How can a binder grip a surface that is partly greasy and partly charged? This site, on a RinA family phage transcriptional regulator from Leuconostoc fallax, sets tryptophans and valines among arginines, lysines and acidic side chains, spread over helices and a short loop. A partner must bury the nonpolar groups without stranding the polar ones.

The target sequence: MADKIDAVLRDYFTGALDLKIIQRKRELDSVGSTDENVGGGRAQNKHTRPLDDMLIRYESDYELQALFRQRRIMKEWLSSGVCDKETNEILKLHYGKKYTWDKISNELFIGRNTAIRKRNWFKRVLAVQM

The starting nanobody: QVQLQESGGGLVQAGGSLRLSCAASGGTISNRAMGWFRQAPGKEREFVAASFRSGGFTYYADSVRGRFTISRDNAKNTVYLEMNSLKPEDTAVYYCAASSRGSQQLGDPEDVGFWGQGTQVTVSS

In silico complex, binder last:
């Protein structure tokens, strides 16, 4: 559980989460393109459009939906004011820039234990949402 | 600055329900994390529930999740704890808690900026 939450925070603050979403969409687009012969499906059938087929593939893919859920939860909890300004900076430095706790303490002028406790509090709160 | 006054405690049978209220004065609760802690005899004060300054965001201790509901009414400067399916182990003095200004940290007693005086909840078996 803790390792999963740390991984999500790391992915979010490094930008890797958005990259994973883009990569998975490309993988699903390739499967749809391979499964659909060029020119054949659209010429015969007005009931299904290529965009509708793509959206169905995305909505049915567990991996992509899990990534979307992770991004939505992170955006909601970080941007809503629930995560106070100091905690947000701690998370950026720790997960995004991979600073040590000593460096975070020096950078933000806060106690080392205070920084760790603020990160741990947010992790506990976030874990319930995942 | 902020003063917190709890009410609604009392004696209830196991399985019963109570609703606690915490009226704040001397300052607004709208920018604070608000919450409840409890202390059973011979034990340390422990976290129960938190309501973050943004409406709809809450967090509960595992022992009460699904049974307790925290809510707030910023217009009335008041926080509530709705307690259902009460158990004898819920017996404790319940304290309203407010975070320091600018903080949403409320996980441990040392995070609390202001405490209420407490209200006794007793759950008989």
């Amino acid at each position: 559980m803790a390792d999963k939450i740390d991984a999500v925070l790391r992915d979010y603050f490094t930008g890797a989460l958005d990259l994973k979403i883009i990569q998975r969409k490309r993988e699903l687009d390739s499967v749809g393109s391979t499964d659909e012969n060029v020119g054949g499906g659209r010429a015969q059938n007005k009931h299904t459009r290529p965009l509708d087929d793509m959206l169905i593939r995305y909505e049915s893919d567990y991996e992509l939906q899990a990534l979307f859920r992770q991004r939505r939860i992170m955006k909601e909890w970080l941007s809503s004011g629930v995560c106070d300004k100091e905690t947000n900076e701690i998370l950026k430095l720790h997960y995004g820039k991979k600073y040590t706790w000593d460096k975070i303490s020096n950078e933000l002028f806060i106690g080392r234990n205070t920084a760790i406790r603020k990160r741990n509090w947010f992790k506990r709160v976030l874990a319930v949402q995942m | 600055q902020v003063q917190l006054q709890e009410s609604g405690g009392g004696l209830v049978q196991a399985g019963g329900s109570l609703r606690l209220s915490c009226a704040a004065s001397g300052g607004t609760i709208s920018n604070r994390a608000m919450g409840w802690f409890r202390q059973a005899p011979g034990k340390e004060r422990e976290f129960v529930a938190a309501s973050f300054r943004s409406g709809g965001f809450t967090y509960y201790a595992d022992s009460v999740r699904g049974r307790f509901t925290i809510s707030r009414d910023n217009a009335k400067n008041t926080v509530y704890l709705e307690m259902n399916s009460l158990k004898p182990e819920d017996t404790a003095v319940y304290y309203c808690a407010a975070s320091s200004r600018g903080s949403q940290q409320l996980g441990d007693p040392e995070d609390v900026g202001f405490w209420g005086q407490g209200t006794q909840v007793t759950v008989s078996s």

Residues are numbered sequentially along each chain, not by an antibody scheme. All structures and binding outcomes here are computational estimates, and none has been measured.

At the start, the binder's F47, A50, F52, F57 and Y59 cover a patch around target W77, V82, W121 and V125, while acidic residues in its CDR3 loop pair with target R117. Each mutant is built on the current lead, initially this starting design, and is compared with it.

What does G102->S/S103->I do in CDR3? Both original residues graze target D84, and S103 also grazes target K118.

Result: Computed binding goes down sharply, and the mutant is dropped. No reliable pose emerges. The loop may need glycine's flexibility, or isoleucine may suit these charged neighbours poorly, but the two effects cannot be separated.

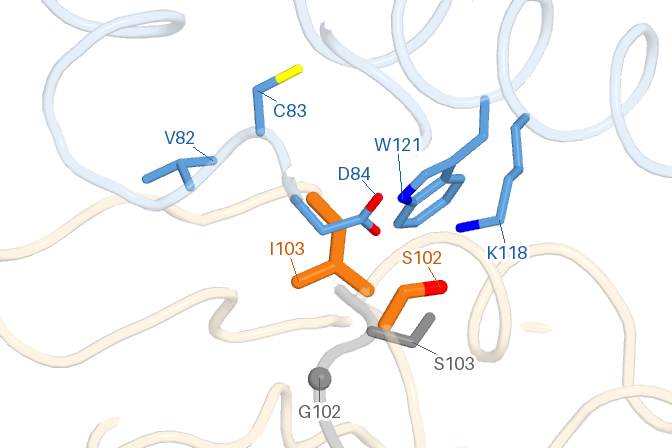
G102->S/S103->I laid onto the earlier pose near target D84, K118 and W121, with old side chains gray, new ones orange and target residues blue. Only one of the repeated predictions is pictured each time, with dashes for its possible hydrogen bonds; the text follows the consensus of the predictions, so the two can differ.

How does R32->Y fare in CDR1, where the arginine makes no lasting contact with the target?

Result: It is expected to hurt badly and is set aside. The complex cannot be modelled with confidence, and the contacts do not explain why.

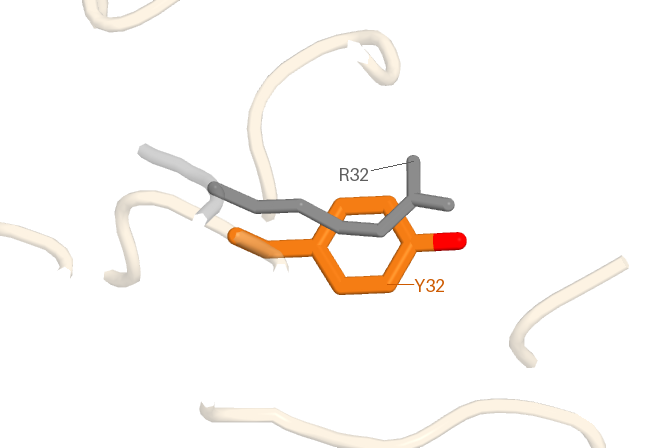
R32->Y, with no target residue near enough to draw.

What about S100->Y/R101->A, at two CDR3 positions that do not consistently touch the target?

Result: Computed binding is essentially unchanged, so the current lead stays. Neither new residue engages the target, which probably explains why adding a ring and removing a charge matter so little here.

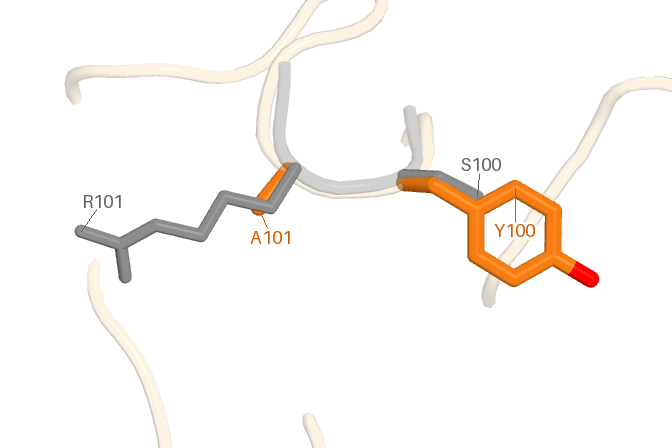
S100->Y/R101->A, with no target residue in range.

What follows from R53->Y/S54->D/G107->S/D108->S? In CDR2, R53 and S54 hydrogen-bond to the backbone of target G81 and S80, respectively. In CDR3, G107 brushes target W121 and R124, and D108 forms a salt bridge with target R117.

Result: The mutant is far inferior by the score and is discarded, with no dependable pose. Aspartate at 54 could repel backbone carbonyls, and serine at 108 cannot form a salt bridge, but no single substitution can be blamed.

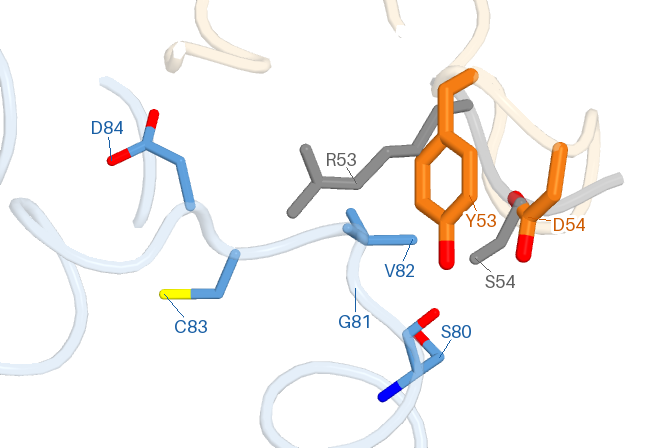
R53->Y/S54->D laid onto the earlier pose beside target S80, G81 and V82.

What is the effect of S54->I/Y59->Q/S103->N/E110->Q? S54 bonds to target S80, and Y59 in CDR2 lies against target W121, R124, V125 and V128. S103 skims target D84 and K118, while E110 in CDR3 pairs with target R117.

Result: A steep fall in computed binding rules this mutant out. Its placement is uncertain. Trading the broad ring of Y59 for a flexible polar chain is one plausible cost among several.

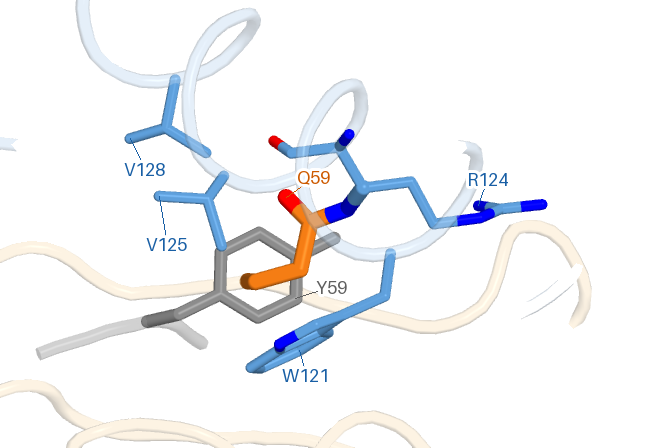
Y59->Q with target W121, R124, V125 and V128.

How does F57->L compare, given that this CDR2 ring rests on target E76, W77, S80 and V82?

Result: The substitution is expected to hurt greatly, so phenylalanine stays. Leucine still reaches target W77 and V82 but misses E76 and S80, and binder Q104 stops packing against target D84. Hydrophobicity alone seems insufficient, probably because a flat ring spans more of this surface.

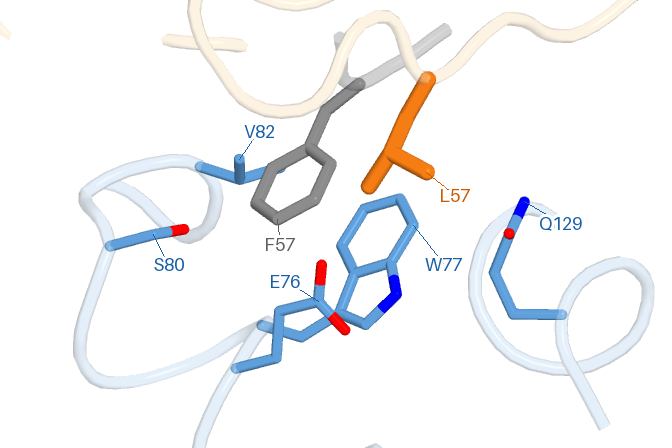
F57->L among target E76, W77, S80 and V82.

What happens with S54->G/L106->Y/E110->D/D111->S? S54 bonds to target S80, and L106 in CDR3 lightly touches target W121. E110 and D111 both form salt bridges with target R117.

Result: Computed binding drops a long way, and the current lead stands. No convincing pose is found. Losing the S54 hydroxyl, losing the D111 charge or crowding W121 with tyrosine could each contribute.

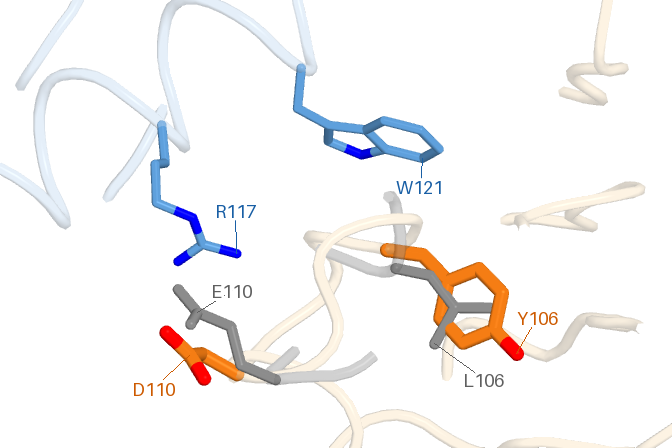
E110->D and L106->Y laid onto the earlier pose near target R117 and W121.

What does R53->L change, where the arginine lies against target G81 and hydrogen-bonds to its backbone?

Result: By the score this mutant is much inferior, and R53 is retained. Leucine touches target S80, G81 and V82, but its side chain cannot donate a hydrogen bond. Binder F52 also loses target V125, and binder Q104 loses target D84, suggesting that a nonpolar group at this loop shifts the wider fit.

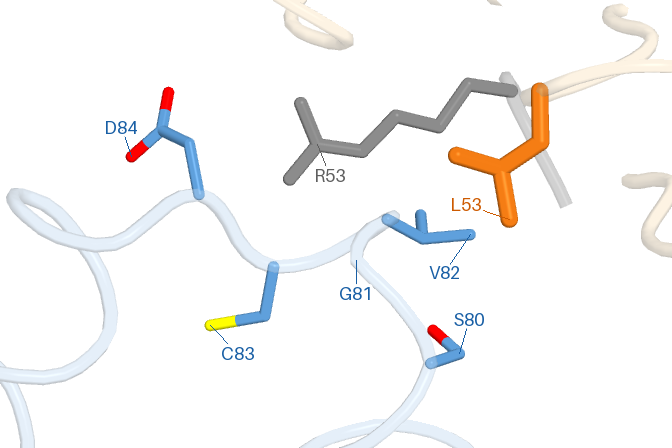
R53->L beside target S80, G81 and V82.

How does the charge reversal E110->R play out? The glutamate both leans on target R117 and forms a salt bridge with it.

Result: Computed binding goes up, and this mutant becomes the current lead. R110 lies against R117 despite their like charges, while binder D108 trades its salt bridge with R117 for packing. Arginines can stack their flat ends, and nearby binder D108 and D111 may offset the repulsion, though the contacts do not clearly explain the gain.

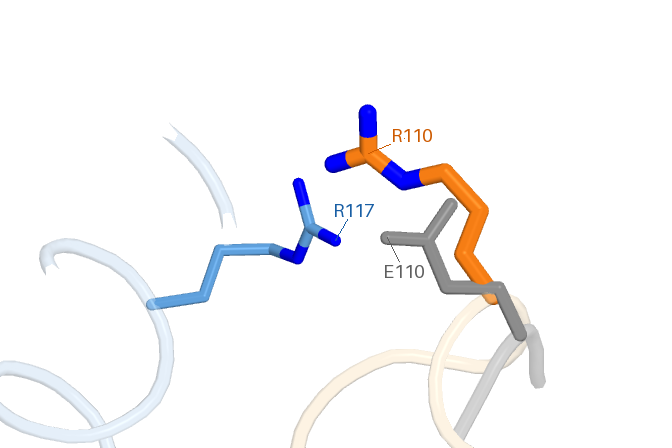
E110->R next to target R117.

What comes of S103->N/Q104->G in CDR3? S103 only skims target D84 and K118. Q104 rests on target V82 and D84, and its backbone hydrogen-bonds to target D84 and W121.

Result: The pair is expected to help, and both substitutions are carried forward. N103 grazes target G81 and D84, and G104 keeps the backbone bond to W121. Binder F52 gains target G81, although binder A50 leaves W121, F57 leaves V82 and R53 loses its bond to G81. Glycine may let the loop settle more comfortably, but neither substitution is tested alone.

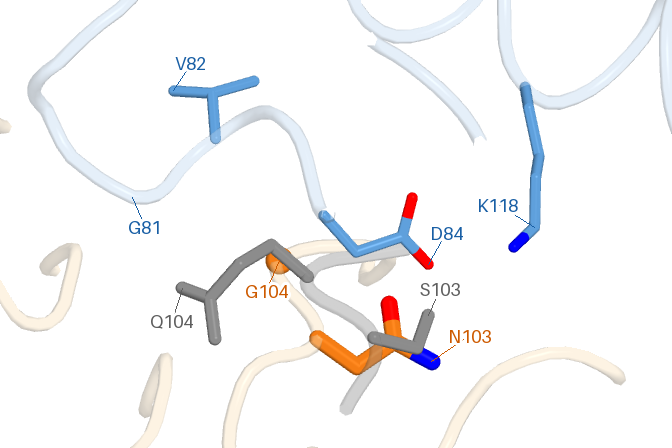
S103->N/Q104->G near target G81, V82, D84 and K118.

What does G104->L/G107->W do? The backbone of G104 bonds to target W121, and G107 sits at the fringe of target W121 and R124.

Result: Computed binding goes down heavily, so both glycines stay. L104 meets target G81 and W107 meets W121, but the backbone bond disappears. Binder F52 loses target W77 and V125, and binder D108 no longer packs against target R117. The added bulk probably pushes existing contacts apart.

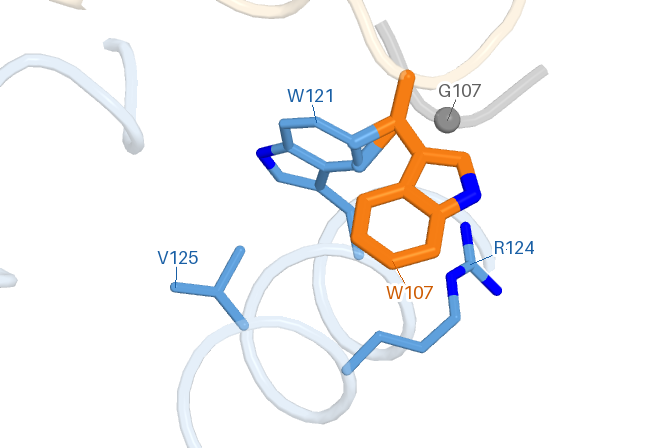
G107->W with target W121, R124 and V125.

How does F52->D/S54->R/Y59->F/G102->A fare? F52 in CDR2 covers target W77, G81, V82, W121 and V125, and Y59 covers target W121, R124, V125 and V128. S54 has no stable contact in the current lead, and G102 brushes target D84.

Result: This combination is far inferior by the score and is not kept. It yields no trustworthy pose. Placing aspartate in a hydrophobic patch is a likely cause, although the other substitutions may share the cost.

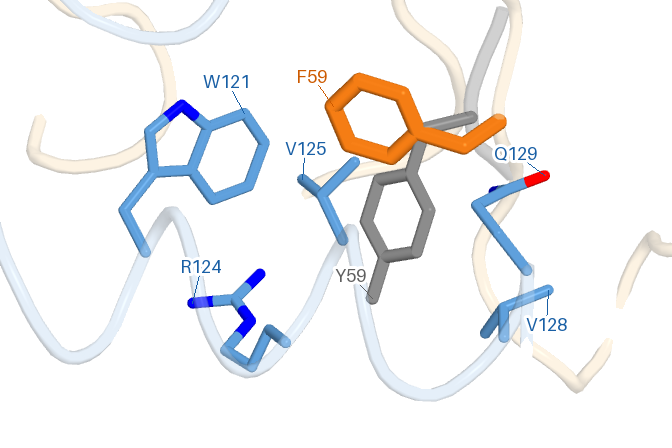
Y59->F laid onto the earlier pose near target W121, R124, V125 and V128.

What about F52->L alone, replacing the ring that lies between target W77 and W121?

Result: It is expected to hurt severely, and F52 remains. Again no pose is reliable. Since leucine is also nonpolar, the size and flat aromatic face of phenylalanine appear to matter here.

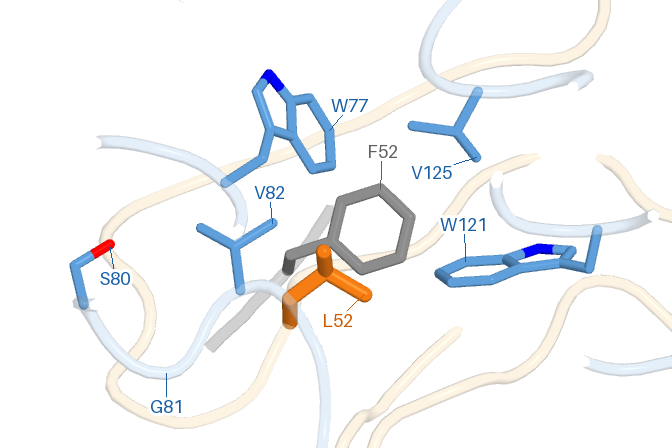
F52->L amid target W77, V82, W121 and V125.

What happens with R32->Y/G55->P/S100->Y/R101->A, spread over all three CDRs? None of the original residues holds a lasting target contact.

Result: Superior by the score, this mutant takes over as the current lead. The new residues also stay off the target, but contacts shift elsewhere. Binder R53 and G102 gain backbone-to-backbone hydrogen bonds with target S80 and K85, respectively, and binder Q105 bonds to the backbone of target D84. Binder F52 loses V125, G104 loses its bond to W121, and Q105 leaves K118.

Proline may stiffen CDR2 in a useful shape, but it is never tested alone. R32->Y by itself was strongly unfavorable in the starting design and S100->Y/R101->A was neutral, so the effects seem to depend on the surrounding sequence.

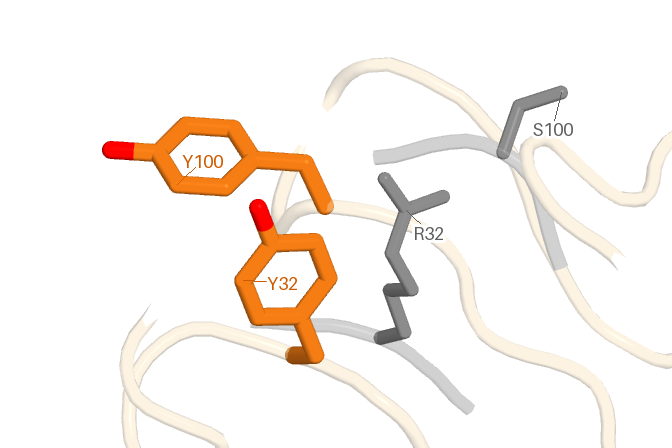
R32->Y and S100->Y, with no target residue close enough to show.

What is the effect of G107->L, where the glycine makes only glancing contact with target W121 and R124?

Result: Computed binding falls far, and the glycine is kept. Leucine packs against W121, and binder S54 gains a bond to the backbone of target S80. However, binder F47 loses W121, F52 loses G81, and R53 loses its backbone bond to S80. As with tryptophan here, a large side chain seems to win a local contact at the expense of the overall fit.

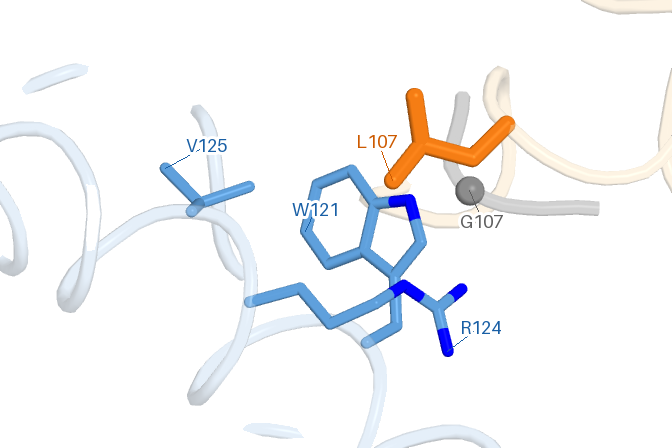
G107->L near target W121, R124 and V125.

The best design overall carries R32->Y/G55->P/S100->Y/R101->A/S103->N/Q104->G/E110->R. Its modelled interface is confident, and its predicted binding is far better than at the start.

The final sequence: QVQLQESGGGLVQAGGSLRLSCAASGGTISNYAMGWFRQAPGKEREFVAASFRSPGFTYYADSVRGRFTISRDNAKNTVYLEMNSLKPEDTAVYYCAASYAGNGQLGDPRDVGFWGQGTQVTVSS

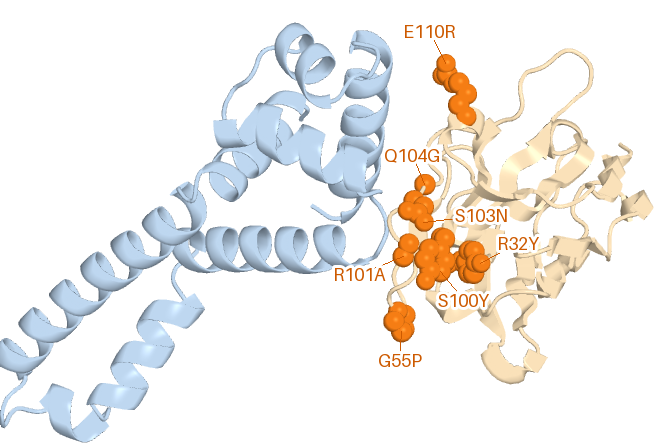
The whole final complex, with the target pale blue, the binder pale orange and side chains that differ from the start as orange spheres.

What does this target want from a binder? The predictions favor aromatic cover for its hydrophobic patch: binder F52 across target W77, V82 and W121, F57 on W77, Y59 along the helix from W121 to V128, and framework F47 on W121. Around the target's loop they favor hydrogen bonding, with the backbones of binder R53 and S54 meeting target S80, G102 meeting K85, and Q105 engaging D84 and T87. At target R117, the best arrangement has salt bridges from binder D108 and D111, with arginine preferred to glutamate at 110.

The predictions argue against leucine at binder positions 52, 53 and 57, and against bulk at 107, where glycine appears to leave needed room. Glycine also serves at 104, alongside N103. New contacts that displace established ones fare poorly in these models, and residues away from the interface are best judged in combination.